# Editing an antibody Fv against a LysR family regulator

An aspartate in a loop between a helix and the rest of the fold offers a negative charge and hydrogen-bonding oxygens at this binding site. The target is a LysR family transcriptional regulator from Secundilactobacillus, possibly a single domain of it, and the binder is an antibody Fv. All structures and binding effects here come from computation, with no experimental measurement.

Target sequence: MQTFMTVYETRNFSVAAKQLFISQPSVSVQINRLEQTLDMTLFVRNGRRQVQPTPAADQLYLPISGSMKSGNRLSWQSNN

Starting Fv: VH: EVQLVESGGGLVQPGGSLRLSCAASGFTLSSYNIHWVRQAPGKGLEWVGLIFLEIGLKIYDPKFQDRATISADNSKNTAYLQMNSLRAEDTAVYYCARNFSYKFDYWGQGTLVTVSS VL: DIQMTQSPSSLSASVGDRVTITCRASRDIGSNLNWYQQKPGKAPKVLIYYADNLVEGVPSRFSGSGSGTDYTLTISSLQPEDFATYYCLQHLLFPYTFGQGTKVEIK

In silico complex, binder last:
Amino acid sequence: MQTFMTVYETRNFSVAAKQLFISQPSVSVQINRLEQTLDMTLFVRNGRRQVQPTPAADQLYLPISGSMKSGNRLSWQSNN
Amino acid sequence: EVQLVESGGGLVQPGGSLRLSCAASGFTLSSYNIHWVRQAPGKGLEWVGLIFLEIGLKIYDPKFQDRATISADNSKNTAYLQMNSLRAEDTAVYYCARNFSYKFDYWGQGTLVTVSS
Amino acid sequence: DIQMTQSPSSLSASVGDRVTITCRASRDIGSNLNWYQQKPGKAPKVLIYYADNLVEGVPSRFSGSGSGTDYTLTISSLQPEDFATYYCLQHLLFPYTFGQGTKVEIK
């Protein structure tokens, strides 16, 4: 989850990797795993390392209430 | 061998609360998205929400957000749906389903909740 | 919310008939659509996922097609065990939403 939120906020895999103290390939693998598990596309490539969040990613990001997308509200639980 | 079994349904008065259980066997529940889907008698299917315990994700249909809580207990391999402030229109069979590879591949048998005064 | 409108709401057909059921989304859902079959008293069962992928073990008389907002489930030669209610489901955005269902009955 932290990897998702960091990529969402930075719009860049390499910048996110620096903030998380992990490799950029590890960021990519974690995002791909999340997308496969959810069966959703969360980021679209907009350059070599730059990405744009999809509407699905907007719904998952906690600061986003449901007001932009038909009143949807999402919640996150801290990992155990 | 993959199986989901719902339980905890029954008769409840309006304004009451109920906790439904979804016991999983044949797989580790925390590694999958578990969804709740309900069906009022004679009506269609309605998505309630999901939990993905491994990453702490919970998502609800907004119409249930104020009065539904989805949770899970990894030690019991079980997911839960808590419904509060129940109304007559919440009368339904409640299913849990596992999501894998773009589909709800396994469903429980459902548990009936009847809300009646 | 993405609204899913199924057509028809019900139909009567004979064994051997070709049956088509349509599902229209209120916006482009990019093939994020599944078809489920439900018999009375039973949980739903997935037939087709991601618009046109047949689930292993589902008879080949079932097929899915469509893109964008318009999707179709086809049963090429209806069998006695196919009399059921069919639902489409979109999974592009939360909340996931089902169509209202299409009941297929014996003529």

Numbering runs sequentially along each chain. Binder residues carry VH or VL, and the parent sequence is the best design at each point.

The aspartate is target D39, and it faces CDR-H3 in the starting model. CDR-H1 reaches target T37, CDR-H2 spans target residues including R33, L38, L60 and Q77, and CDR-L3 lies against target M40, P55, A56 and Q59.

## Design 1: VH S101T

VH S101T is a predicted downgrade to binding. In the parent, this CDR-H3 serine hydrogen-bonds to target D39 through its backbone. Threonine keeps the hydroxyl but adds a branching methyl group, which may hinder the loop shape that the bond requires. The variant has no reliable pose, so its contacts are unknown, and the edit is dropped.

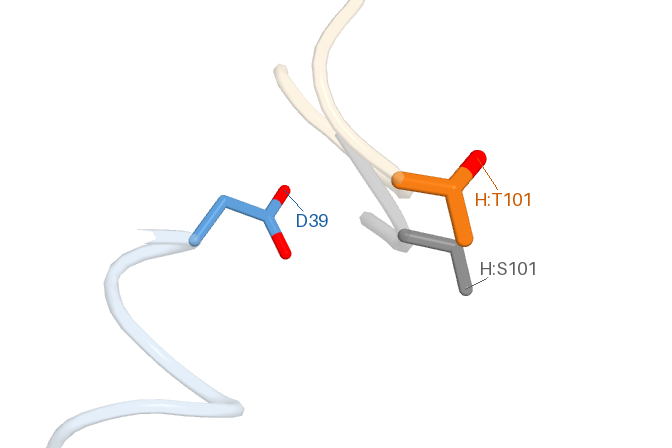
VH S101T beside target D39, with the old side chain gray, the new one orange and target residues blue. These views use one predicted model apiece and draw its polar contacts as dashes; a bond that most other predictions lack is treated as absent in the text.

## Design 2: VH S101K + VH Y102V

Built from the parent sequence, VH S101K + VH Y102V is modelled as the weaker binder. Both original residues make backbone hydrogen bonds to target D39, and VH Y102 also rests against it. Lysine could in principle pair with the aspartate, while valine gives up the aromatic ring. No dependable pose emerges to separate their effects, and neither edit is kept.

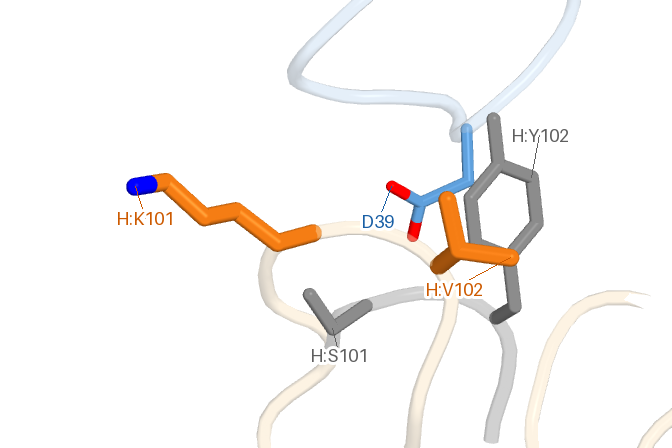
VH S101K + VH Y102V near target D39.

## Design 3: VH N99Q

With VH N99Q, affinity is expected to increase. The CDR-H3 asparagine hydrogen-bonds to target D39. Glutamine preserves that bond and adds one to the backbone of target L38, probably because its extra methylene lets the same amide group reach farther. This design becomes the parent sequence.

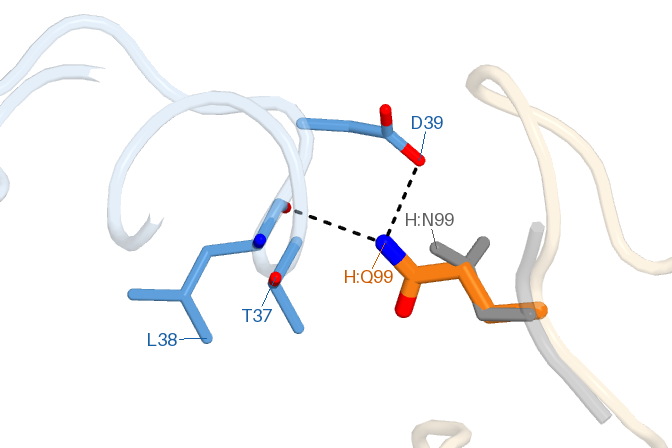
VH N99Q with target T37, L38 and D39.

## Design 4: VH G56I + VL L93F

VH G56I + VL L93F neither helps nor hurts predicted binding, although the pose changes. In CDR-H2, VH G56 only grazes target Q77 and S78, whereas isoleucine there forms a backbone-to-backbone hydrogen bond with target W76. In CDR-L3, VL L93 covers target P55, A56 and Q59, but phenylalanine retains only P55. Gain and loss may offset each other, and the parent stays.

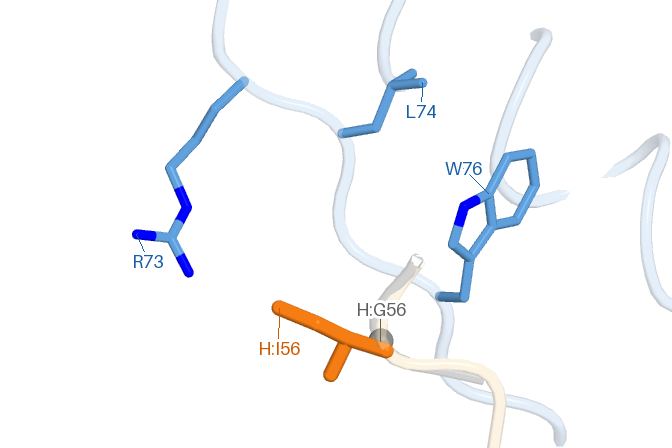
VH G56I with target R73, L74 and W76, the old binder overlaid on the new pose.

## Design 5: VH L57E + VH S101G

The VH L57E + VH S101G variant is predicted to bind far less tightly than the parent. VH L57 in CDR-H2 lies against target W76, a nonpolar contact poorly suited to a carboxylate. Glycine may also loosen CDR-H3 where it bonds to target D39. Either could contribute, the pose is unresolved, and both edits are discarded.

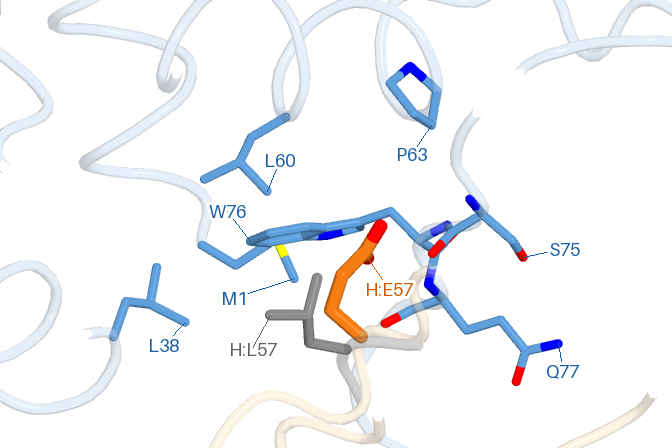
VH L57E overlaid on the parent pose, near target L38, L60 and W76.

## Design 6: VH S101T

VH S101T, now alongside VH Q99, again counts as a downgrade to computed binding. The parent serine still makes its backbone bond to target D39, and the threonine variant again cannot be placed with confidence. The longer amide at VH 99 apparently does not make the branch acceptable, so serine remains.

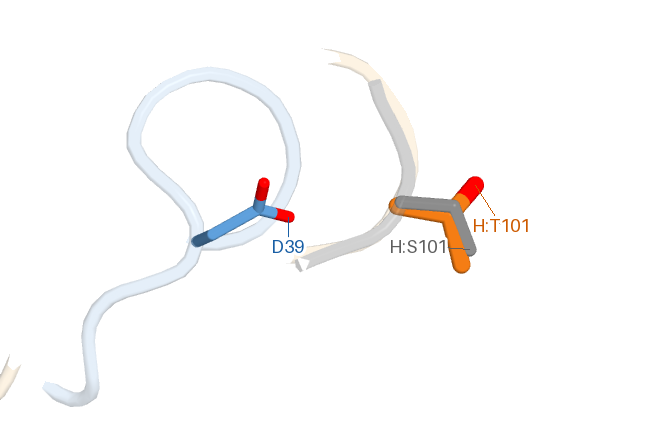
VH S101T next to target D39.

## Design 7: VH Y102E

Derived from the parent sequence, VH Y102E is much the weaker binder in the prediction. Tyrosine lies against target D39 and bonds to it through the backbone. Glutamate removes the ring and brings a negative charge toward another, so repulsion is a plausible cause, though no settled pose confirms it. The edit is rejected.

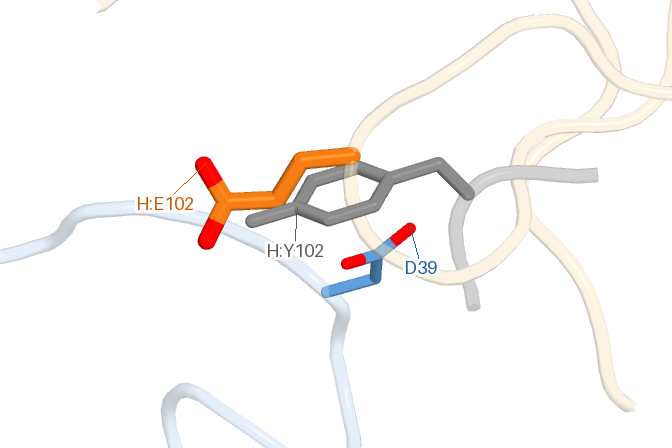
VH Y102E and target D39.

## Design 8: VH Q99F

On introducing VH Q99F, affinity will probably fall sharply. Phenylalanine cannot reproduce the glutamine's hydrogen bonds to target D39 and the L38 backbone, and its bulk may crowd this polar spot. The model finds no trustworthy pose, and glutamine is retained.

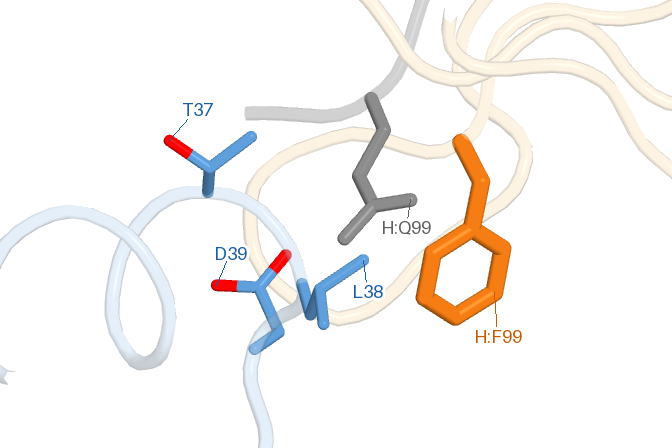
VH Q99F with target T37, L38 and D39.

## Design 9: VL L92I + VL L93R

VL L92I + VL L93R greatly hurts modelled binding. VL L92 only brushes target M40 and A56, while VL L93 sits on target P55, A56 and Q59. Arginine brings charge to that largely nonpolar patch and is the likelier cause, but the paired edits and uncertain pose leave this unproven. The parent is unchanged.

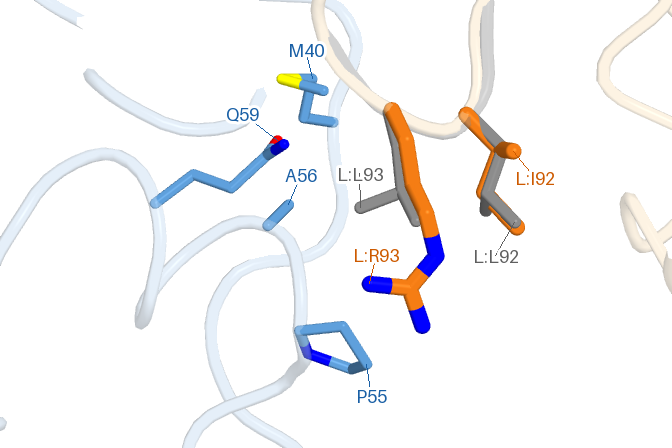
VL L92I + VL L93R overlaid on the parent pose, with target M40, P55, A56 and Q59.

## Design 10: VL F94R + VL P95S

The VL F94R + VL P95S variant is expected to bind much less tightly than the parent. VL F94 nestles against target M40 and Q59, with a backbone hydrogen bond to the latter. VL P95 has no persistent target contact but may hold CDR-L3 in shape. Losing the aromatic ring, the proline's rigidity or both could explain the result. No clear pose is obtained, and neither edit carries forward.

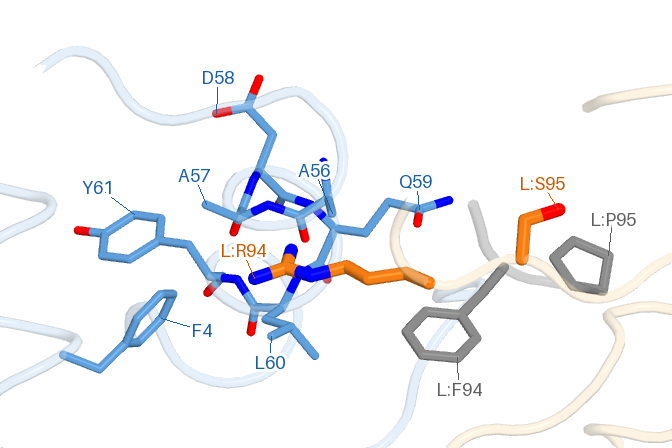
VL F94R + VL P95S overlaid on the parent pose, near target A56, Q59 and L60.

## Design 11: VH Y102H

VH Y102H amounts to a downgrade in predicted binding, though a smaller one than glutamate at this position. Histidine keeps a ring without a negative charge, yet the variant lacks a reliable pose. Tyrosine's larger ring may lie better against target D39 or better support the backbone bond to it. Tyrosine stays.

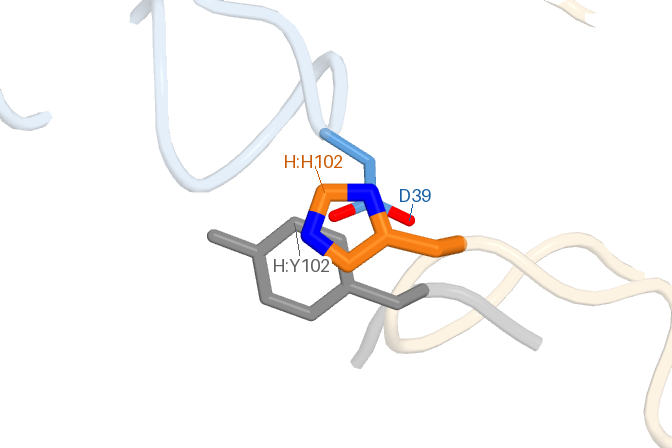
VH Y102H beside target D39.

## Design 12: VH N33Y

Made from the parent sequence, VH N33Y is computed to be a far weaker binder. This CDR-H1 asparagine hydrogen-bonds to the backbone of target T37 in the starting model. Tyrosine may simply be too large for the space beside that helix, although the pose is too uncertain to show a clash. The edit is not adopted.

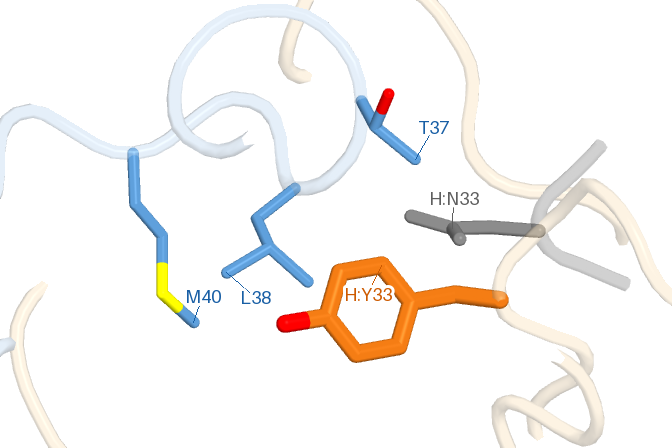
VH N33Y with target T37, L38 and M40.

## Design 13: VH S101G + VL L92M

With VH S101G + VL L92M, affinity is predicted to drop steeply. VH S101 bonds to target D39, whereas VL L92 has only marginal contact with target M40 and A56. The variant yields no credible pose. Both designs containing VH S101G fare very poorly, which casts suspicion on glycine, but neither tests it alone. The parent stands.

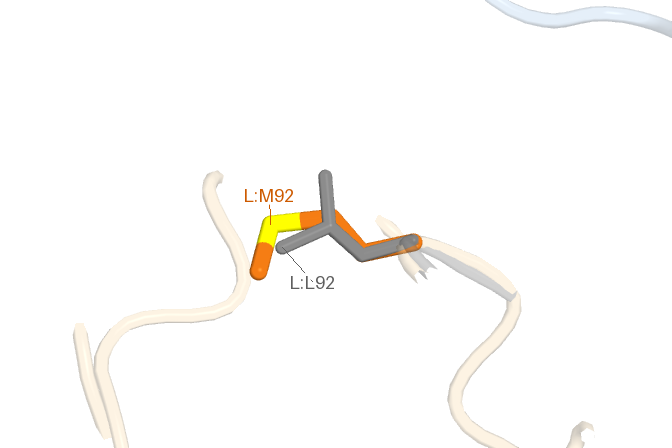
VL L92M overlaid on the parent pose, with no target residue close enough to draw.

## Design 14: VH K58I + VL F94Y

VH K58I + VL F94Y helps predicted binding. In CDR-H2, lysine leans on target Q77, while isoleucine makes only glancing contact with target R73 and L74. Tyrosine at VL 94 preserves phenylalanine's packing against target M40 and Q59 and its backbone bond to Q59. These contacts do not explain the gain, and neither edit can be credited alone. Both enter the parent sequence.

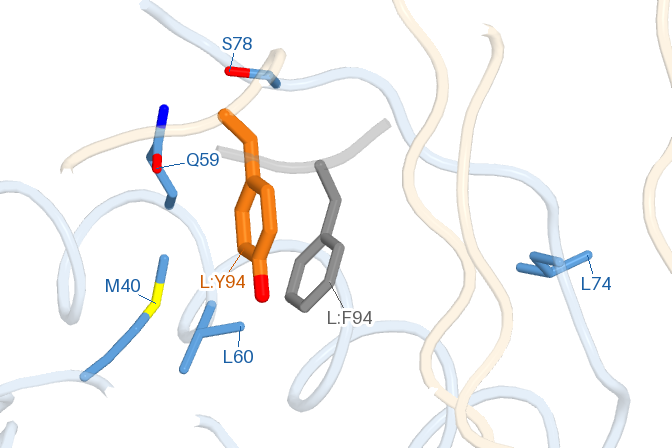
VL F94Y with target M40, Q59, L60, L74 and S78.

## Design 15: VH N33Y + VL Y94F

The VH N33Y + VL Y94F variant is modelled as binding far less tightly than the parent, and its pose is undetermined. VH N33 now sits loosely beside target T37 and L38. The VL edit restores a phenylalanine that contacts target M40 and Q59 in earlier parents. Because VH N33Y alone causes a large loss in design 12, it is the more probable cause here. Both edits are set aside.

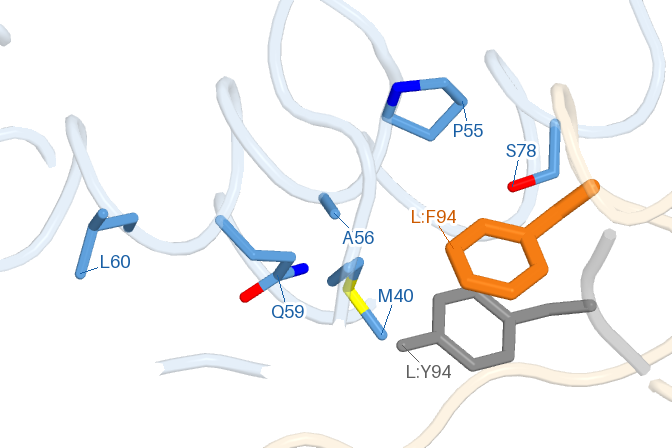
VL Y94F with target M40, P55, A56, Q59 and L60.

## Design 16: VH L57I + VL Y94W

VH L57I + VL Y94W is an expected downgrade to binding. VH L57 touches target L60 in this parent, and isoleucine extends the contact to target M1 and L38. Tryptophan keeps tyrosine's interactions with target M40 and Q59. The contacts do not account for the loss, which shows that a broader footprint need not give a better prediction. Neither edit is kept.

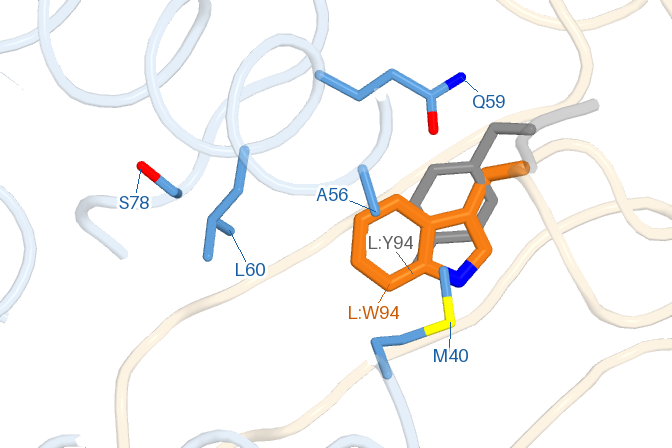
VL Y94W with target M40, A56, Q59 and L60.

## Design 17: VH N33L + VL Y96F

Built on the parent sequence, VH N33L + VL Y96F is predicted to be the stronger binder. Leucine turns asparagine's faint contact with target T37 and L38 into close packing. In CDR-L3, tyrosine only skims target L38 and M40, whereas phenylalanine settles against M40. Both edits remove polar groups beside largely nonpolar side chains, a plausible source of the gain, though their shares are unknown. Both are carried forward.

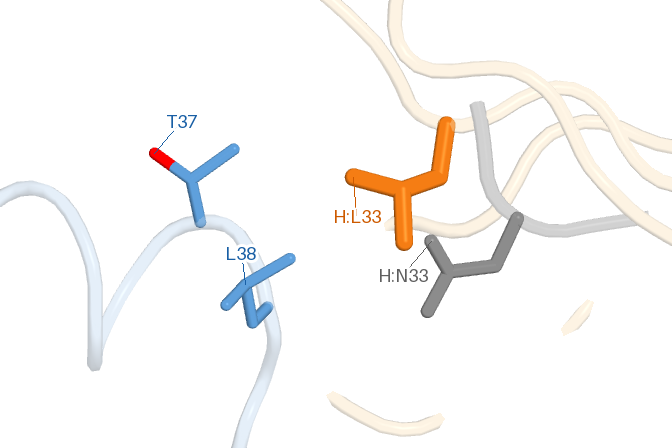
VH N33L with target T37 and L38.

## The resulting Fv

Design 17 is the best overall, with a confidently modelled interface and far better predicted binding than the start. It carries VH N33L + VH K58I + VH N99Q + VL F94Y + VL Y96F.

Final Fv: VH: EVQLVESGGGLVQPGGSLRLSCAASGFTLSSYLIHWVRQAPGKGLEWVGLIFLEIGLIIYDPKFQDRATISADNSKNTAYLQMNSLRAEDTAVYYCARQFSYKFDYWGQGTLVTVSS VL: DIQMTQSPSSLSASVGDRVTITCRASRDIGSNLNWYQQKPGKAPKVLIYYADNLVEGVPSRFSGSGSGTDYTLTISSLQPEDFATYYCLQHLLYPFTFGQGTKVEIK

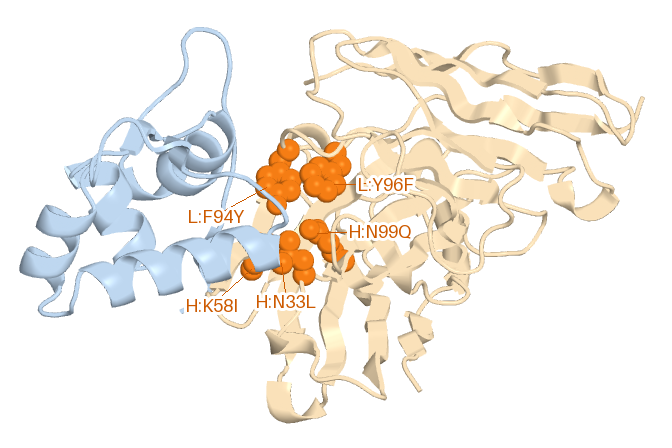
The whole final complex, with the target pale blue, the binder pale orange and side chains that differ from the start as orange spheres.

## What the predictions favor

At target D39, the predictions favor a precisely fitted CDR-H3. VH Q99 supplies an amide long enough to reach the L38 backbone as well, and it is the only gain traced to a single edit. VH S101 and VH Y102 bond through their backbones, yet every design replacing either fares worse.

Around this polar center, the target appears to prefer uncharged packing partners: a medium aliphatic side chain at VH 33 for target T37 and L38, leucine at VL 93 for target P55, A56 and Q59, and single aromatic rings at VL 94 and VL 96 for target M40. In CDR-H2, VH F52, I55, L57, I58 and I59 contact target T37, M1, L60, Q77 and W76 respectively. VH E54 forms a salt bridge with target R33, although no design tests it.

The clearest edits to avoid are a large aromatic at VH 33 or VH 99, an acid or histidine at VH 102, and threonine at VH 101. Charges at VH 57, VL 93 or VL 94 and glycine at VH 101 also accompany large predicted losses, but that evidence comes only from paired edits.